# Reading the interface between a minibinder and a cold-shock protein

The target is a bacterial cold-shock protein: MAKGTIKKLVGDRGFGFIQQEDGTDLFFHRSQVMGTDFDSLNEGQAVSYEKARDPRRNKENAEKVTPA

The starting design is a helical minibinder of 94 residues: SDEQVEEVIKDLKEAIKKAKKRFARPSPDEAEVIEDLKAAREFAKEALEKGSATLLDWADSVINFVMNLLDELGEEKLKEIVTNIYNKAARALQ

The site lies mostly on the target's strands, where F15, F17, F27 and H29 form an aromatic patch. Around it are the target's basic K7, K8, R13, R56, R57 and K59 and its acidic D25 and D54. The binder meets this surface mainly with helix 3, helped by helices 2 and 4.

All structures and binding outcomes here are computed predictions, not measurements. Each design is made from the running best, initially the starting sequence, and its edits carry forward only if it improves on that.

## The aromatic patch and its charged rim

As a variant of the running best, V62F is predicted to be a far weaker binder. The binder's V62, in helix 3, rests against target F15 and F27. The variant has no reliable pose, but a ring is plausibly too bulky for that space.

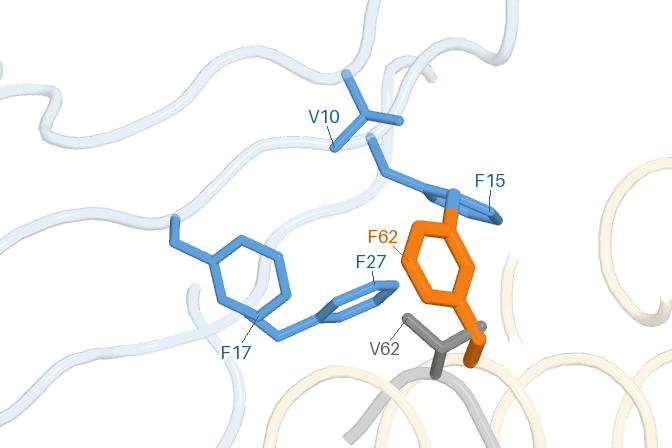
V62F beside target V10, F15, F17 and F27, with the old side chain gray, the new one orange and target residues blue. In every panel, a dashed line is a polar contact in that particular model; only those that persist from model to model count as bonds in the text.

The E32R and D57Q design versus the running best: the variant is modelled to bind far more weakly. Binder position 32 trades a hydrogen bond to target H29 for one to the backbone of target R13, while position 57 loses its salt bridge to target K59. Removing two acids near a basic surface may be the trouble, though neither edit is isolated.

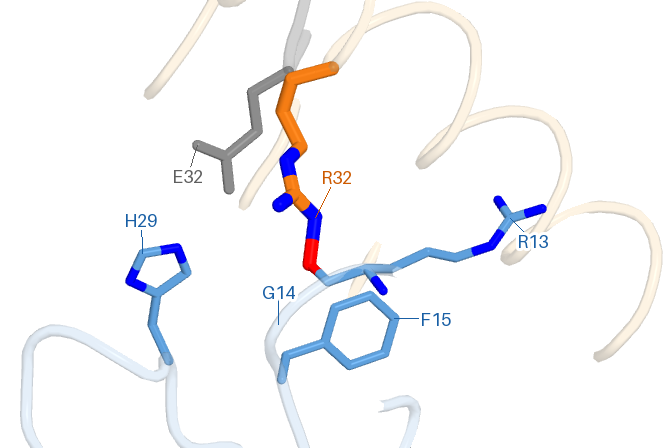
E32R with target R13, G14, F15 and H29.

Should D57Y and W58N be made, recognition of the target is expected to deteriorate sharply. In the running best, D57 pairs with target K59, and W58 lies against target K7, K8 and F17 while hydrogen bonding to D25. The variant cannot be placed with confidence, but asparagine is unlikely to replace the indole's broad surface.

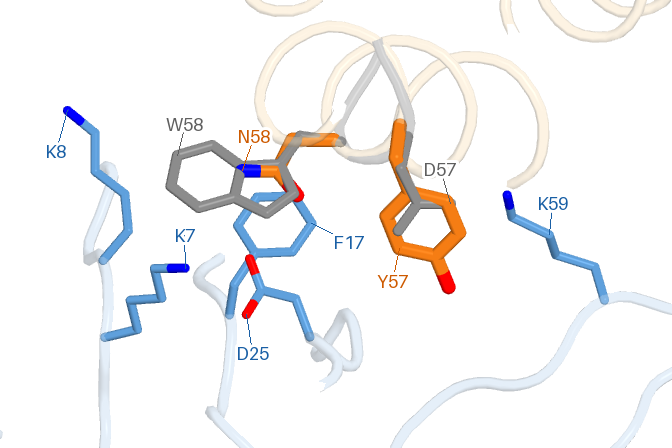
W58N and D57Y with target K7, K8, F17, D25 and K59.

Bearing D60S, M67A and I85V, the binder is predicted to bind more strongly, and this becomes the running best. S60 hydrogen bonds to target K59 in place of a salt bridge, A67 only grazes target R57, and position 85 has no lasting contact either way. Binder N68 gains a hydrogen bond to target D54, while binder A39 eases off target F15. These contacts don't reveal which edit helps.

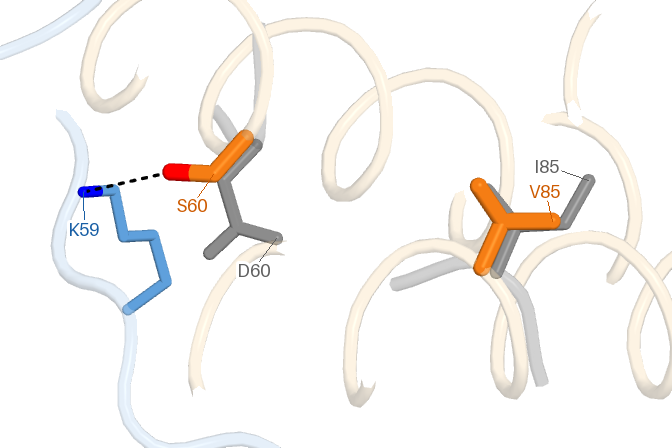
D60S and I85V with target K59.

As a variant of the running best, K50E with D71E is computed to be about equally effective, so neither is kept. Binder position 50 makes no stable contact, and either acid at 71 forms the salt bridge to target R56.

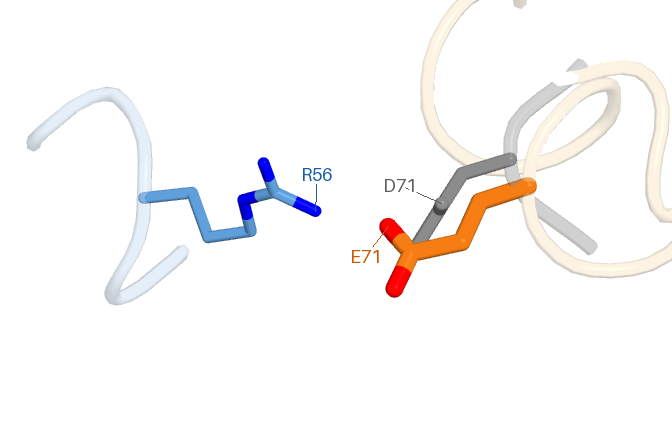
D71E with target R56.

## Where helices 2 and 3 meet the strands

The F43G and K79R design versus the running best: predicted binding is far weaker, with no dependable pose. Binder F43 covers target F15 and F17, whereas K79 has no regular partner. Losing the ring is the likelier cause, and glycine may also destabilize helix 2.

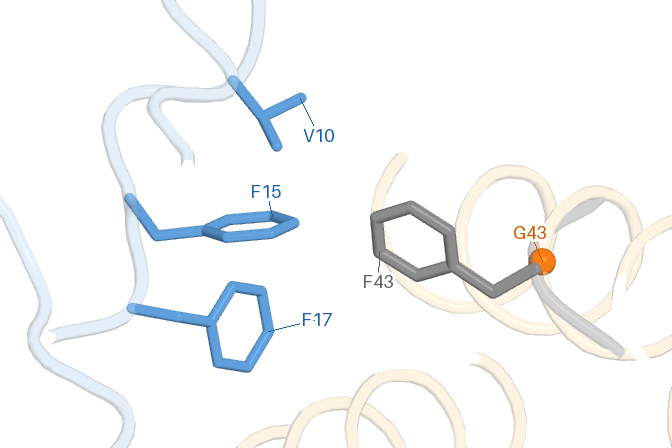
F43G, laid onto the earlier design's pose, with target V10, F15 and F17.

Should A39T be made, predicted recognition stays about the same, so alanine remains. Binder A39 just brushes target R13 and F15. Threonine settles against F15, but binder F43 loses its contact there, so the changes may cancel.

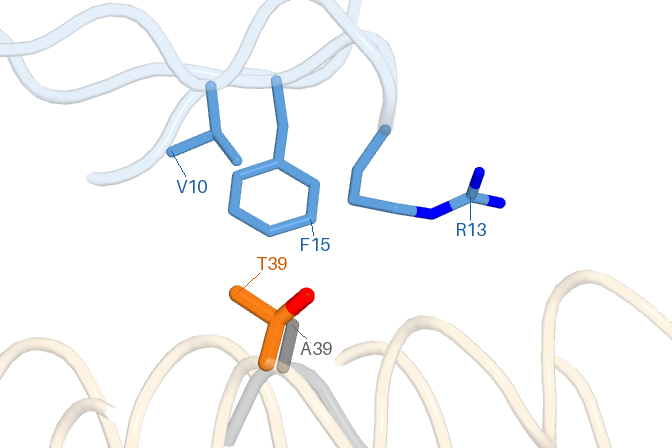
A39T with target V10, R13 and F15.

Bearing F43L, W58Y and F65N, the binder is expected to bind much less strongly. L43 loses the packing against target F15 and F17, Y58 keeps most of tryptophan's partners but not target K7, and N65 reaches target F27 without H29. Binder N68 also loses hydrogen bonds to target D54 and R57. Reduced aromatic coverage is a reasonable explanation for the combined loss.

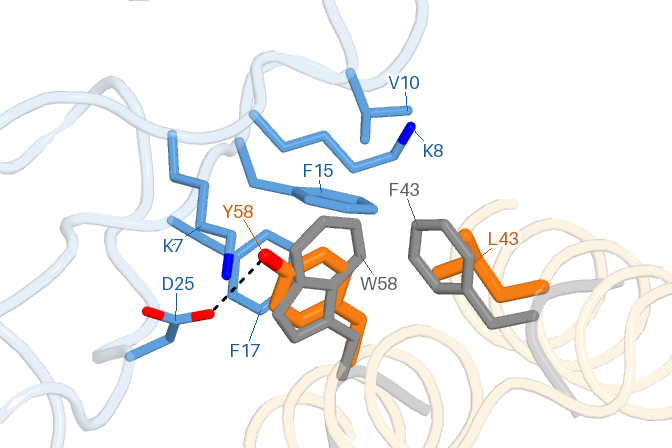
W58Y and F43L with target K7, K8, V10, F15, F17 and D25.

As a variant of the running best, the E32L, S61G and F65S design is a far weaker binder in the prediction. L32 cannot hydrogen bond to target H29, G61 hardly reaches target F27 and K59, and S65 keeps F27 but loses H29. Helix 3 probably offers too little surface to the patch.

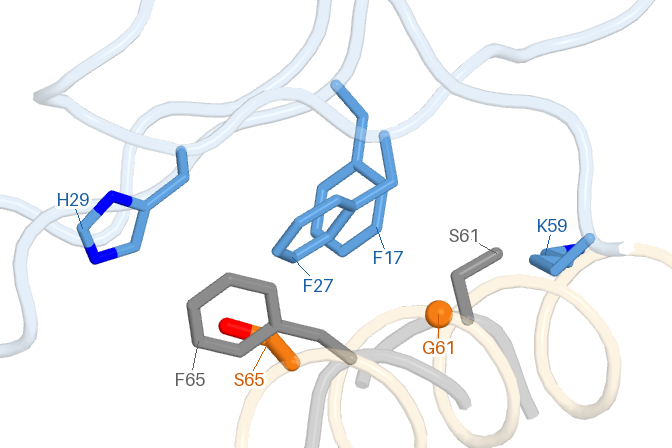
S61G and F65S with target F17, F27, H29 and K59.

## Target H29 and the flanking loops

The L69R design versus the running best: the variant is predicted to bind tighter, and it takes over as the running best. Leucine at this helix 3 position has no persistent target contact, and arginine only skims target H29. Binder E32 loses its hydrogen bond to H29 and binder F43 its packing against target F15, so the contacts don't explain the gain.

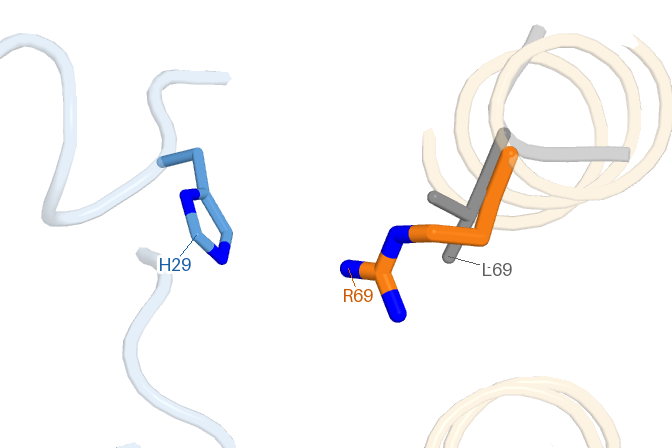
L69R with target H29.

Should D36E be made, modelled recognition deteriorates. Binder D36, in helix 2, forms a salt bridge with target R13, but the longer glutamate lies against target F15 instead. Binder E35 picks up the bridge and other nearby contacts return, apparently without making up the difference.

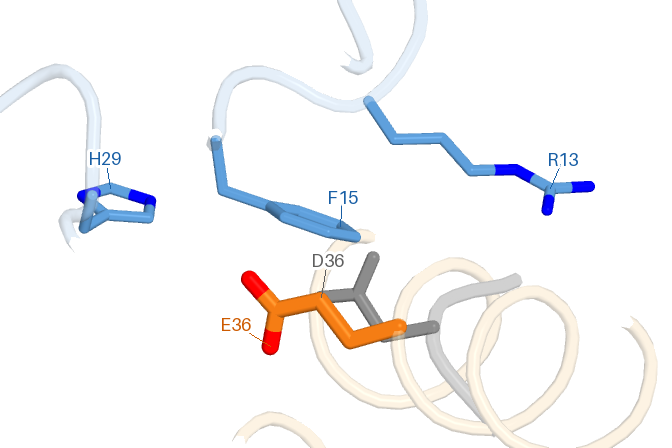
D36E with target R13, F15 and H29.

Bearing D57N and N64H, the binder has roughly unchanged predicted strength, and the running best stands. N57 gives up the salt bridge to target K59, while H64 hydrogen bonds to target D54 instead of R57 and adds packing there. That may offset the losses, which include hydrogen bonds from binder S60 and N68.

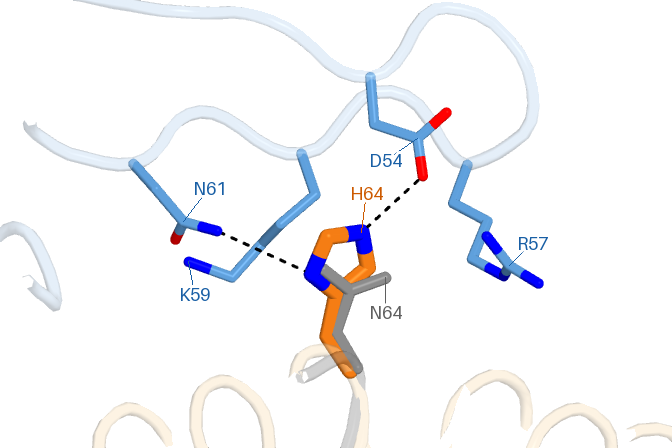
N64H with target D54, R57, K59 and N61.

As a variant of the running best, D36G is predicted to be about as effective, and it is not kept. Glycine loses the salt bridge to target R13, and binder E35 again takes it over. The bridge from position 36 thus looks replaceable, suggesting that D36E suffers from where its longer acid sits, against target F15.

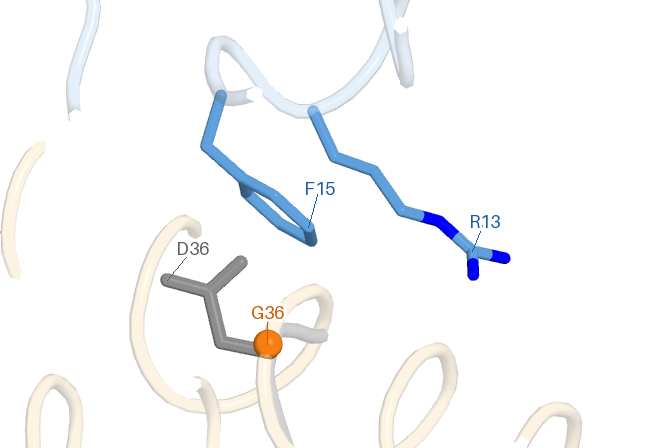
D36G with target R13 and F15.

The F65T, N68Q and R69Y design versus the running best: computed binding is far weaker. T65 loses target H29, Q68 loses asparagine's hydrogen bonds to target D54, R56 and R57, and Y69 stays at the fringe of H29. Binder V62 also leaves target F27, and binder D57 nears the like-charged target D25, hinting that helix 3 sits differently.

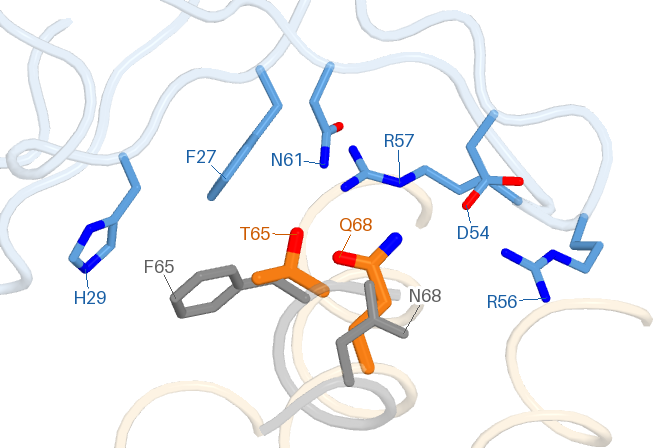
N68Q and F65T with target F27, H29, D54, R56, R57 and N61.

Should K79L and Y86F be made in helix 4, recognition is predicted to improve, and both join the running best. L79 makes glancing contact with target R57. F86 loses tyrosine's hydrogen bond to the R57 backbone but still leans on target R57 and K59. Binder W58, A67 and N68 gain packing against target D25, R57 and R56 respectively, suggesting a closer fit that can't be credited to either edit alone.

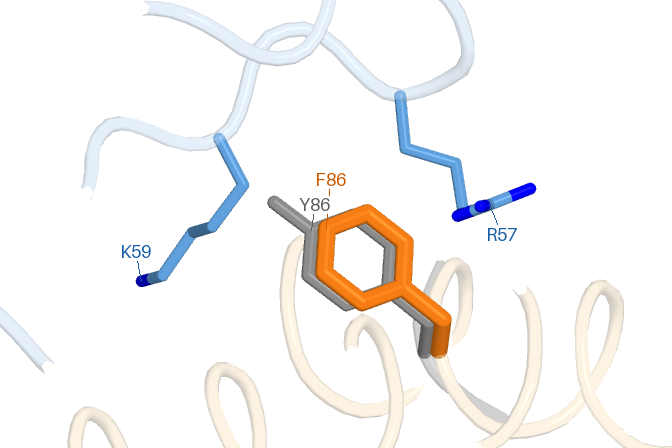
Y86F with target R57 and K59.

## Around target F27

Bearing E35W, D36E and S61M, the binder is modelled to bind much less strongly. W35 stays against target R13, but E36 loses the salt bridge to it. Where serine touches just target F27, M61 also reaches F17, D25 and L26, which may mean crowding. D36E is already unfavorable alone, so methionine's share is uncertain.

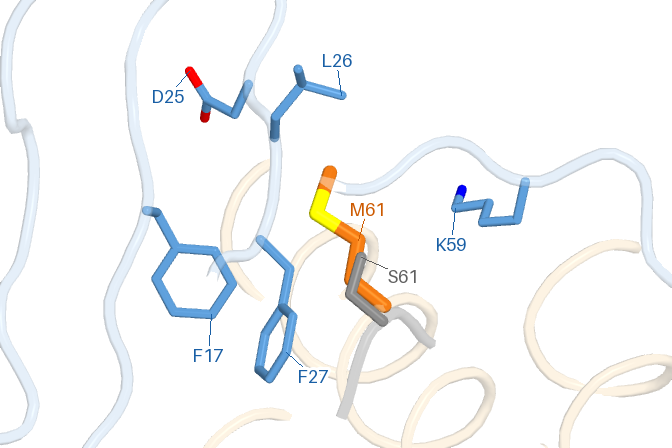
S61M with target F17, D25, L26, F27 and K59.

As a variant of the running best, the E32W, S61Q and F65H design is expected to be a far weaker binder. W32 engages target R13, Q61 hydrogen bonds to the target backbone at D25 and F27, and H65 retains target F27 and H29. However, binder S60 loses its bond to target K59, and binder N64 loses contacts with target D54 and R57. The new contacts may come at the expense of the existing fit.

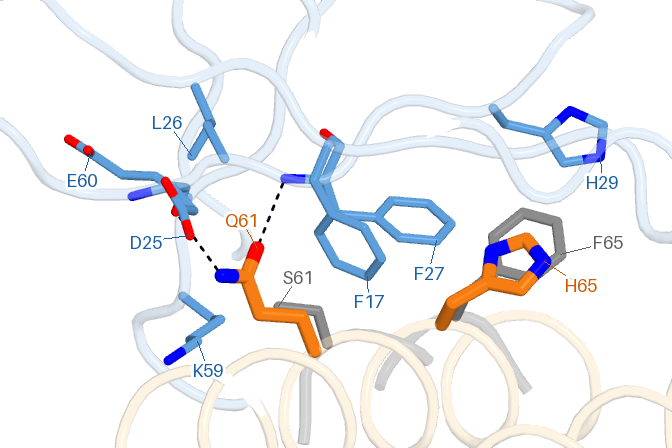
S61Q and F65H with target F17, D25, L26, F27, H29, K59 and E60.

The F65I design versus the running best: the variant is predicted to bind more weakly. Isoleucine keeps target F27 but misses H29, and binder V62 loses F27. This single edit suggests that position 65 benefits from a ring's shape and reach as well as its hydrophobicity.

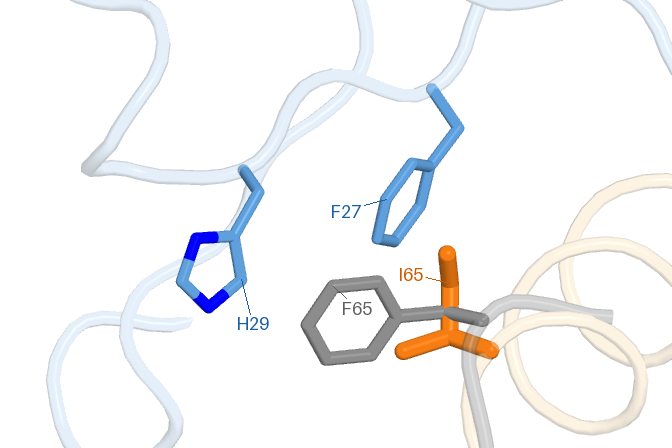
F65I with target F27 and H29.

## What this target wants from a binder

The best design overall carries D60S, M67A, L69R, K79L, I85V and Y86F: SDEQVEEVIKDLKEAIKKAKKRFARPSPDEAEVIEDLKAAREFAKEALEKGSATLLDWASSVINFVANRLDELGEEKLLEIVTNVFNKAARALQ

It is predicted to bind far better than the start, with a confidently modelled interface.

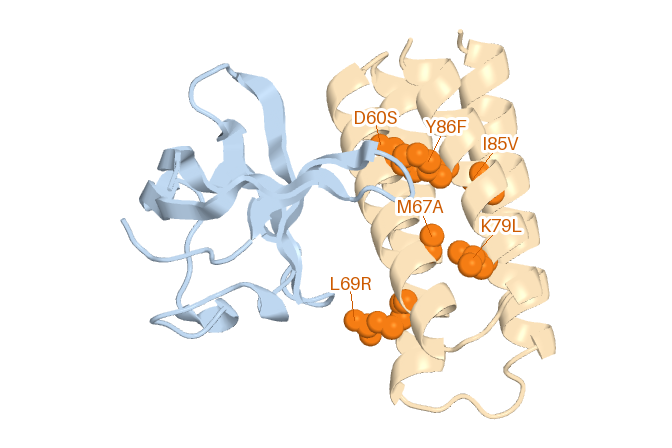
The whole final complex, with the target pale blue, the binder pale orange and side chains that differ from the start as orange spheres.

The predictions favor a hydrophobic, largely aromatic center. Binder F43 covers target V10 and F17, W58 spans target K7, K8, F17 and D25, and F65 lies across target F27 and H29. Between them, compact side chains appear to fit best: valine at 62 and, on less direct evidence, serine at 61.

At the rim, they favor short polar side chains on the binder: S60 toward target K59, and N64 and N68 toward the stretch from target D54 to R57. Binder acids D36, D57 and D71 pair with target R13, K59 and R56, though not every salt bridge seems essential. Nonpolar A67 and F86 rest against target R57, each adopted as part of a group of edits. Binder R69 helps on its own, for reasons the contacts leave unclear.

The predictions argue against shrinking the binder's central aromatics, adding bulk at 61 or 62, and lengthening the acid at 36. Extra contacts alone are a poor guide, so check what each edit displaces elsewhere along the interface.